The target is a bacterial DUF2947 family protein, possibly a single domain of it.

Target sequence: MMTSIHDRLTTIPMDDFALKWRFTDPKYDVLPADHLAQIQPLDDQSASAIWRFISDTDLHRDFPFKDHFFRSVESLSIGDSHGNEDEDARIRKWLYRCAIPFQQTVILSWQPTWAVITNWKLLVKYWTSFYYPISDDLTVVDESLDWSVLFFHEHEIYFGTNHPRKAT

Starting minibinder sequence: MLERYRDIIEEAENASESDPAVFAAELLIRALLRQREPRLALEIAERQAERYPERFASLLAEARERVAEEER

This is the structural model for those sequences.
């Protein structure tokens, strides 16, 4: 079977990551050590390779995703977040309802320079540390490429998926 | 067409097997299989498997099966 994603991409220590302040500075958030250990920043070459894939496949050619890349696309507008627990929890619940397995390894790319590997649980739990609505465009994929999330700098989140969606 | 993906393909071919550029080529093949482009995925997988036979063996087999399914 396939080798681990960590055999195919190169990680760097959190201390060397340009965006470490998002997870380690008390002014923003300080994650527990056991959660920090599950966020693994990529080196420049690995981050570039992920961005090359995203840009060359034109994943975002048609906004938010290339037409017909996914069977369905859902979106959510973000209001006053990042300090409003009701709004932050509302977004967290919406991400949870995307139904991605919590243990799923995910790749996060802030084009073109920075990327990390983590799991879906931590992305859902700490989404406010990974994405600031006014400044970031953050693409999330996994190895299956059956789904993707785009956190967009205009206060919108988009979920594209080939998986069946359940009625509520 | 293959021309559209030339940079990914060539970067993977000129890299060492453990280089992240090869992982980008793996993702490209998988994306094409998800997009119901199995003949293009096969063409790329055949090219990559010439250089990295063991690494691309599983993707190559998958692409071949998908083309066979479409021809039935």
């Amino acid at each position: 079977m396939m080798t681990s994603i960590h055999d195919r991409l190169t990680t760097i220590p959190m201390d060397d990551f340009a965006l470490k302040w998002r997870f380690t500075d008390p002014k923003y958030d300080v994650l527990p050590a056991d959660h920090l250990a599950q966020i693994q920043p990529l080196d420049d070459q690995s981050a570039s390779a992920i961005w090359r894939f995203i840009s060359d496949t034109d994943l975002h050619r048609d906004f938010p995703f290339k037409d017909h890349f996914f069977r369905s696309v859902e979106s959510l507008s973000i209001g006053d977040s990042h300090g409003n627990e009701d709004e932050d929890a509302r977004i967290r619940k919406w991400l949870y309802r995307c139904a991605i397995p919590f243990q799923q390894t995910v790749i996060l790319s802030w084009q073109p320079t920075w990327a990390v590997i983590t799991n879906w649980k931590l992305l859902v739990k700490y989404w406010t540390s990974f994405y600031y609505p006014i400044s970031d465009d953050l693409t999330v994929v996994d190895e299956s490429l059956d789904w993707s999330v785009l956190f967009f700098h205009e206060h919108e989140i988009y979920f594209g998926t080939n998986h069946p969606r359940k009625a509520t | 067409m293959l021309e559209r993906y030339r940079d990914i393909i060539e970067e993977a071919e000129n890299a060492s097997e453990s280089d992240p550029a090869v992982f980008a080529a793996e993702l490209l093949i998988r994306a094409l299989l998800r997009q119901r482009e199995p003949r293009l995925a096969l063409e790329i997988a055949e090219r990559q498997a010439e250089r990295y036979p063991e690494r691309f063996a599983s993707l190559l087999a998958e692409a071949r099966e998908r083309v066979a399914e479409e021809e039935r």

All structures and effects described here are computed from models of the binding interface, not measured.

The first step, P20M in helix 2 of the binder, sends computed binding sharply down. The original proline rests against target Q45 and S46, whereas the methionine variant cannot be placed reliably on the target. A long, flexible side chain may be a poor substitute for the compact ring, but there are no dependable contacts to confirm this.

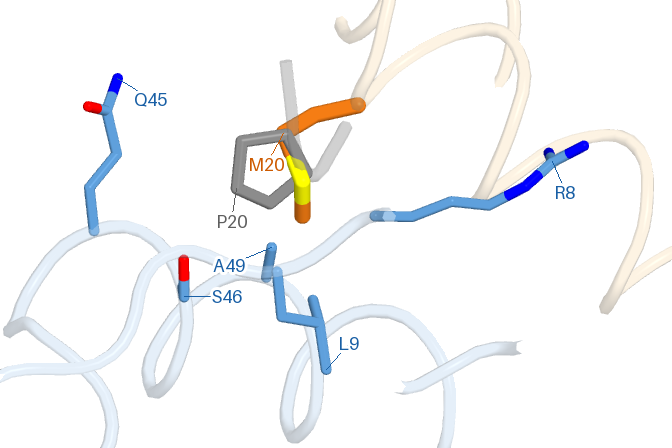
P20M near target R8, L9, Q45, S46 and A49, with the old side chain in gray, the new one in orange and target residues in blue. Only one of the repeated predictions is pictured each time, with dashes for its possible hydrogen bonds; the description keeps to bonds found in a majority of the models.

At the same position, P20A scores below the parent sequence. Alanine keeps the contact with target S46 and forms a backbone-to-backbone hydrogen bond with target R8, but loses Q45. Helix 1 also changes its contacts: binder D7 loses its salt bridge to target R52, and binder I8 leaves that residue. Proline may therefore help set how the binder sits on the target.

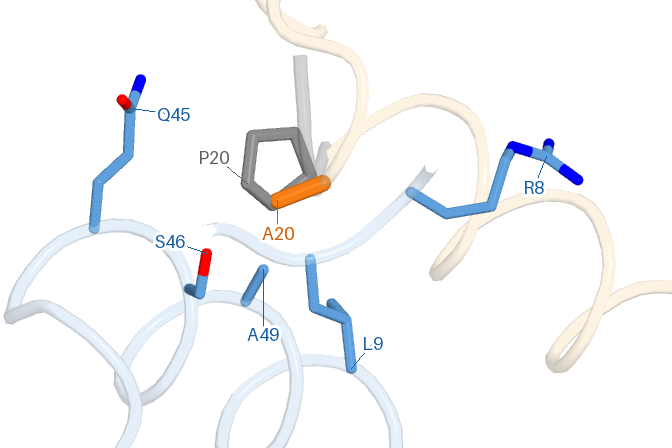
P20A with target R8, L9, Q45, S46 and A49.

L27I, further along helix 2, is predicted to be severely damaging. Leucine meets the hydrophobic target residues F53 and L145, while the isoleucine variant yields no trustworthy binding arrangement. The two side chains are equal in size, so the likely problem is shape, as isoleucine branches closer to the backbone.

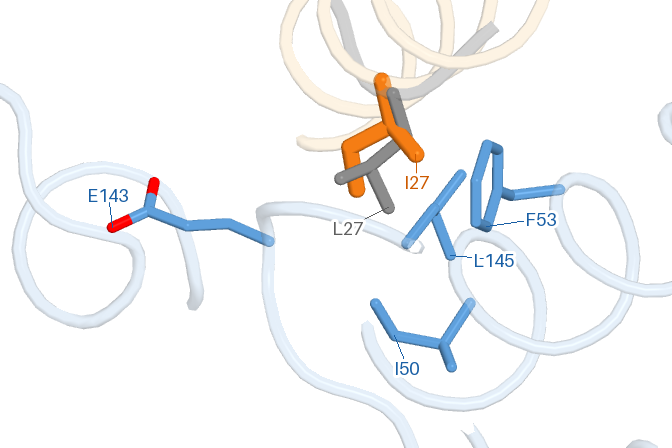
L27I alongside target I50, F53, E143 and L145.

With Q35M, computed binding goes up. The glutamine in helix 2 touches target F69, and methionine keeps this contact while also reaching target K66. A flexible, nonpolar side chain plausibly suits an aromatic ring and the hydrocarbon stem of a lysine better than an amide does. Nearby, binder R34 gains contacts with target F69 and L145, although binder R30 loses its packing against target S144. Q35M becomes part of the parent sequence.

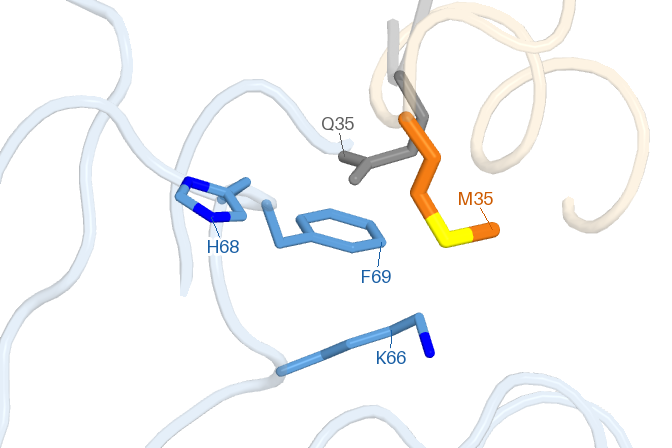
Q35M beside target K66, H68 and F69.

The A24V variant is a poorer predicted binder than this new parent sequence. Alanine in helix 2 lies against target A49, and valine touches both A49 and F53. The extra contact brings no benefit, perhaps because a branched side chain crowds a place where the two proteins approach closely.

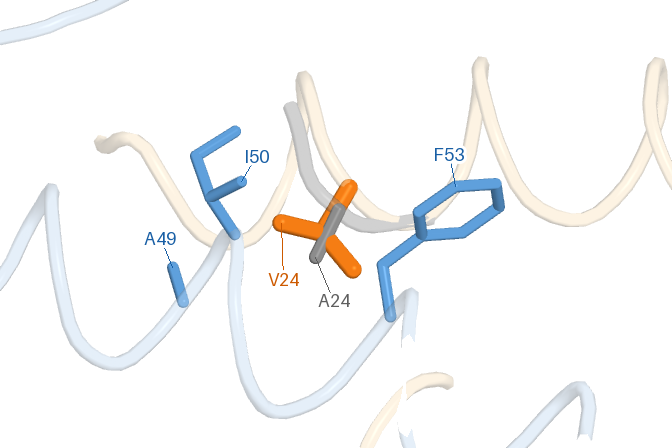
A24V facing target A49, I50 and F53.

D19E, in the loop before helix 2, also lowers computed binding. Aspartate only grazes target R8 and Q45, while the longer glutamate lies against R8 and forms a salt bridge with it. Elsewhere, however, binder E11 loses its salt bridge to target R52 and comes near the like-charged target D56. Binder I8 loses R52, and binder P20 loses target Q45. These changes appear to outweigh the new charge pair.

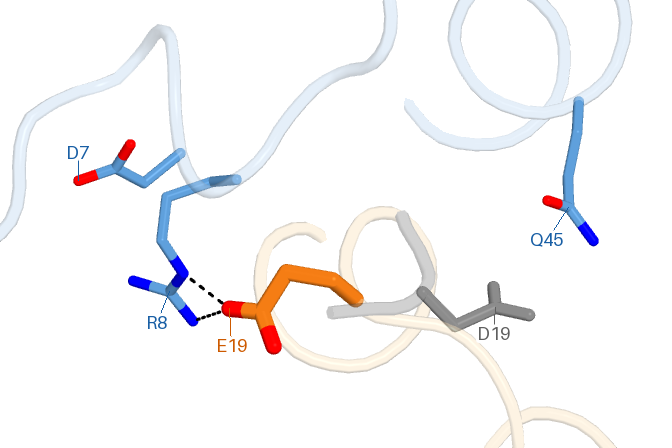
D19E with target D7, R8 and Q45.

The next step, P20G, scores far below the parent sequence. Proline's contacts with target Q45 and S46 give way to a model with no reliable placement of the binder. Glycine removes the side chain and loosens the backbone. Since larger and smaller replacements all fare worse, the particular shape and rigidity of proline probably matter here.

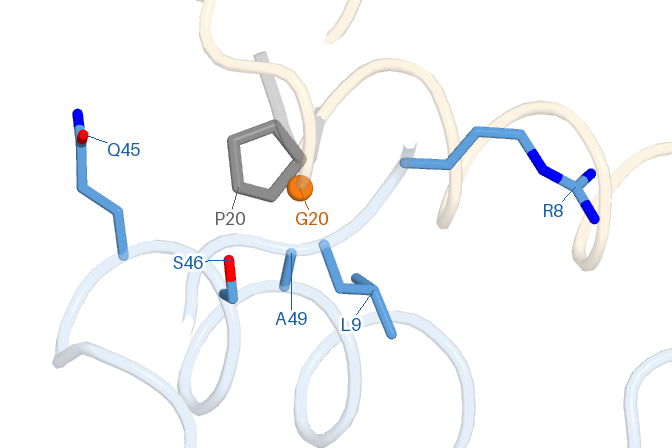
P20G near target R8, L9, Q45, S46 and A49.

A24I is predicted to be damaging. Isoleucine retains alanine's contact with target A49 and adds target I50, but binder F23 loses its own contact with I50. Binder P20 also parts from target Q45, and binder R34 from target L145. As with valine, added bulk seems to disturb the fit, although both replacements are branched near the backbone, so size and shape cannot be separated.

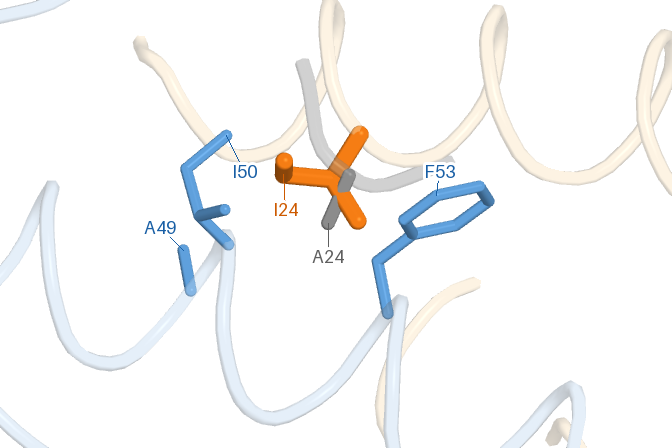
A24I facing target A49, I50 and F53.

Computed binding goes down with R30Q in helix 2. In the parent sequence, this arginine lies near target R8, a potentially repulsive pairing. Glutamine removes that charge and hydrogen bonds to the backbone of target E143. Both changes look favorable, so the contacts do not explain the decline.

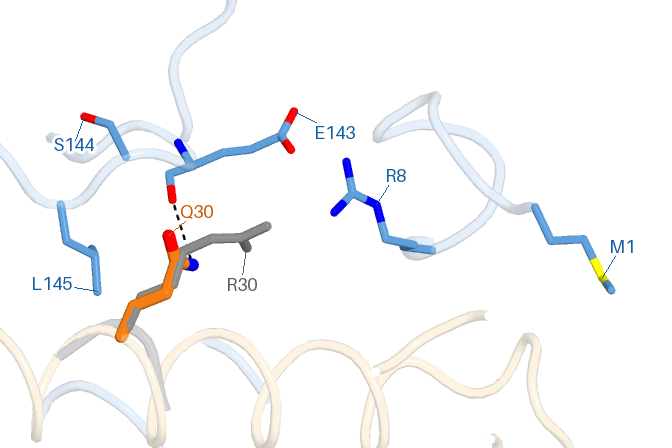
R30Q among target M1, R8, E143, S144 and L145.

Q48F, in helix 3, gives a better predicted binder. Neither glutamine nor phenylalanine makes a persistent contact with the target. Elsewhere, binder D7 comes near the like-charged target D56 and binder R34 loses target L145, neither of which accounts for a gain. An indirect effect on the binder's own packing is possible but unproven. The edit is carried forward, so the parent sequence now contains Q35M/Q48F.

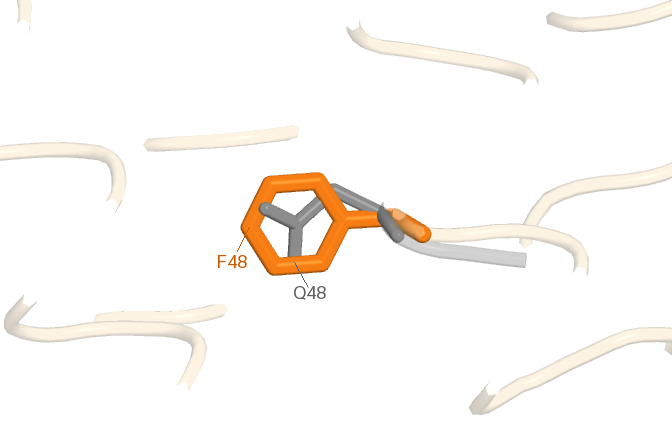
Q48F, with no target residue close enough to be drawn.

In helix 4, R55I scores below the parent sequence. Arginine lies against target R8 despite their shared positive charge, and isoleucine keeps the contact without the charge. Binder L27 also gains a contact with target E143, and binder R30 a hydrogen bond to its backbone. These changes leave the poorer result unexplained, but they show that relieving an apparent repulsion need not help.

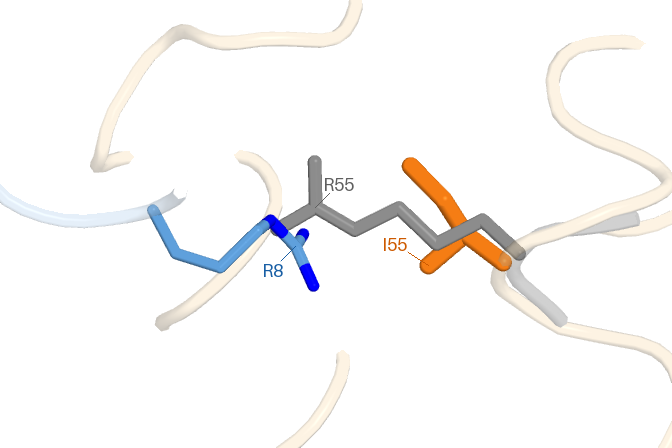
R55I next to target R8.

R30Y is predicted to be strongly damaging. In the current parent sequence, arginine touches target S144 and remains near target R8, whereas tyrosine contacts target L145 instead. Together with the glutamine result, this suggests that arginine's reach or charge suits the target loop around S144, which is flanked by the acidic E143 and D146. The rigid aromatic ring may be an especially awkward fit.

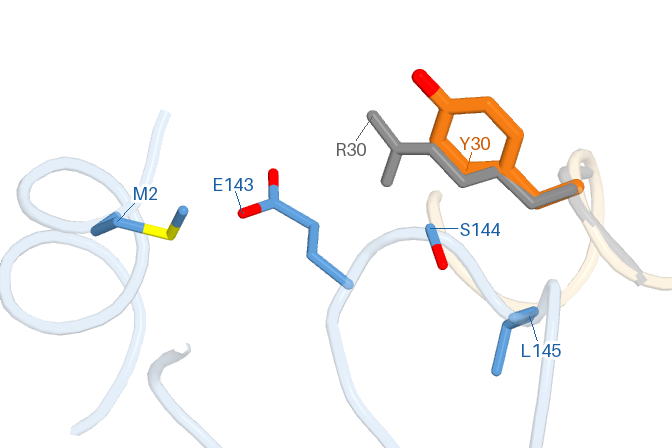
R30Y among target M2, E143, S144 and L145.

With R55Q, computed binding falls steeply. Glutamine removes the positive charge near target R8 but makes only marginal contact with that residue. Binder P20 also shifts, losing target Q45 and gaining target L9. Isoleucine, which preserves the R8 contact, costs less, so packing here may contribute. It cannot be the whole explanation, because both replacements score below arginine.

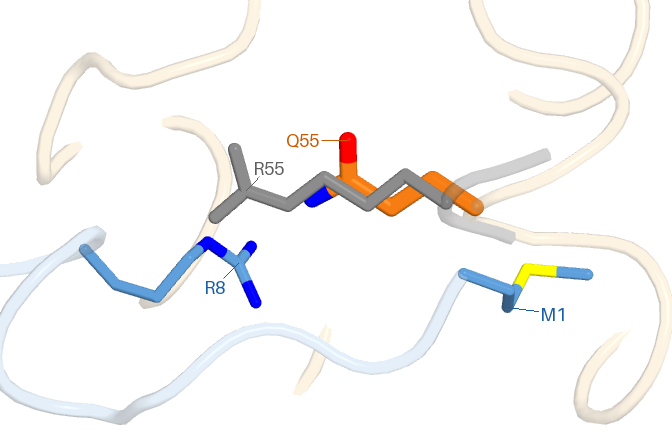
R55Q with target M1 and R8.

A31F in helix 2 is predicted to be advantageous. Alanine already touches target F53 and F69, and phenylalanine keeps both while extending to target T57 and K66. The ring probably fills available space in a largely nonpolar patch, next to the one contacted by binder M35. Unlike position 24, this site evidently has room for a large side chain. The edit is retained, making the parent sequence A31F/Q35M/Q48F.

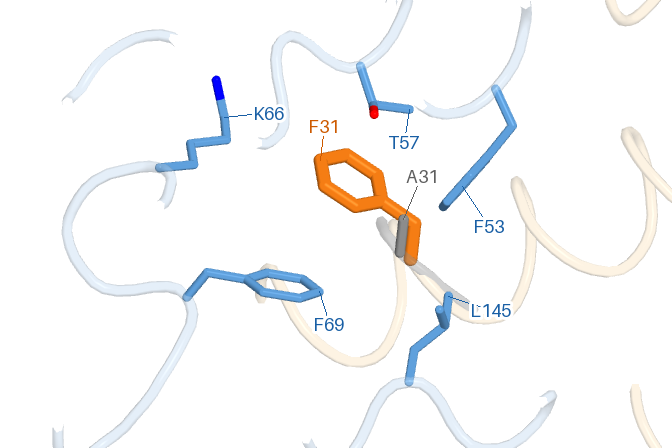
A31F among target F53, T57, K66, F69 and L145.

E11L in helix 1 is predicted to be tolerated, scoring about level with the parent sequence. Glutamate forms a salt bridge with target R52, which leucine only brushes, and binder E17 gains a contact with target M2. The lost salt bridge may be dispensable because binder D7 also pairs with R52. With no clear gain, the parent sequence keeps E11.

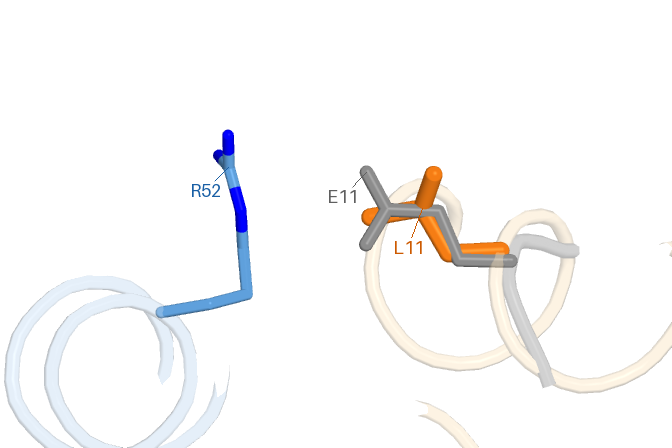
E11L beside target R52.

The E26D variant is a poorer predicted binder. Glutamate in helix 2 forms a salt bridge with target R8 while sitting near the like-charged target E143. Aspartate loses the salt bridge but stays near E143. The shorter side chain apparently keeps the unfavorable neighbor without reaching the favorable one, and the edit is not retained.

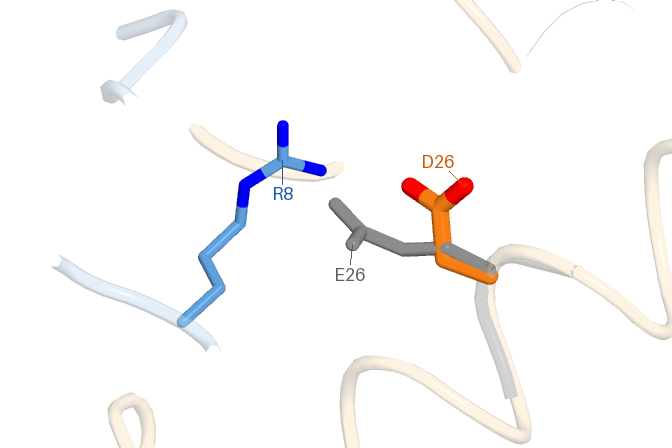
E26D near target R8.

The best design overall is A31F/Q35M/Q48F. It scores far above the starting minibinder, and its interface is predicted with confidence.

Final sequence: MLERYRDIIEEAENASESDPAVFAAELLIRFLLRMREPRLALEIAERFAERYPERFASLLAEARERVAEEER

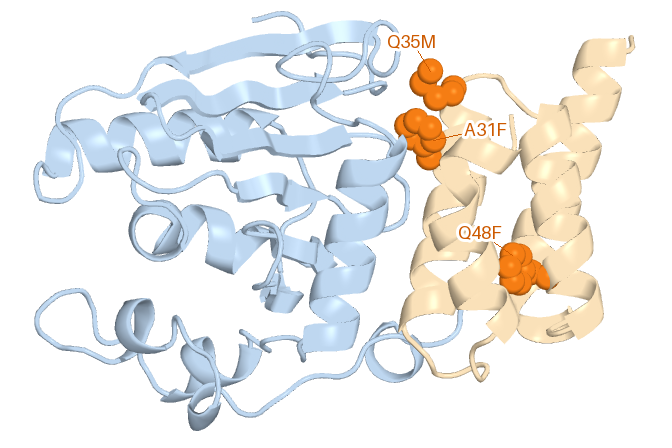
The whole final complex, with the target in pale blue, the binder in pale orange and the side chains that differ from the start as orange spheres.

For this target, the predictions favor an interface carried mainly by binder helix 2, with nonpolar side chains matched to the space available. They prefer proline at position 20 against target Q45 and S46, a small alanine at 24 against target A49, and leucine at 27 against target F53 and L145. Binder F23 contacts target I5, R8, L9, I50, I107 and E143 and appears central, although no edit tests it. Larger nonpolar groups are favored toward the other end of the helix, where phenylalanine at 31 and methionine at 35 cover the patch formed by target F53, T57, K66 and F69. Away from the interface, phenylalanine at 48 is favored for reasons the contacts do not reveal.

Around this core, the predictions favor long charged side chains. Binder E26 reaches target R8, and arginine is preferred at 30 and 55 despite lying near that same positive residue. In the final model, binder R30 hydrogen bonds to the backbone of target E143, while the untested binder R34 bonds to the backbone of target S144 and pairs with target D146. Helix 1 adds salt bridges from binder R4 to target D58 and from binder D7 and E11 to target R52, though E11 can give way to leucine with little predicted change.

The predictions argue against replacing binder P20, placing valine or isoleucine at 24 or isoleucine at 27, shortening E26, lengthening D19, or exchanging R30 and R55 for neutral residues simply to remove a like-charge pairing. They favor added contacts where the target has room for them and the surrounding fit is preserved.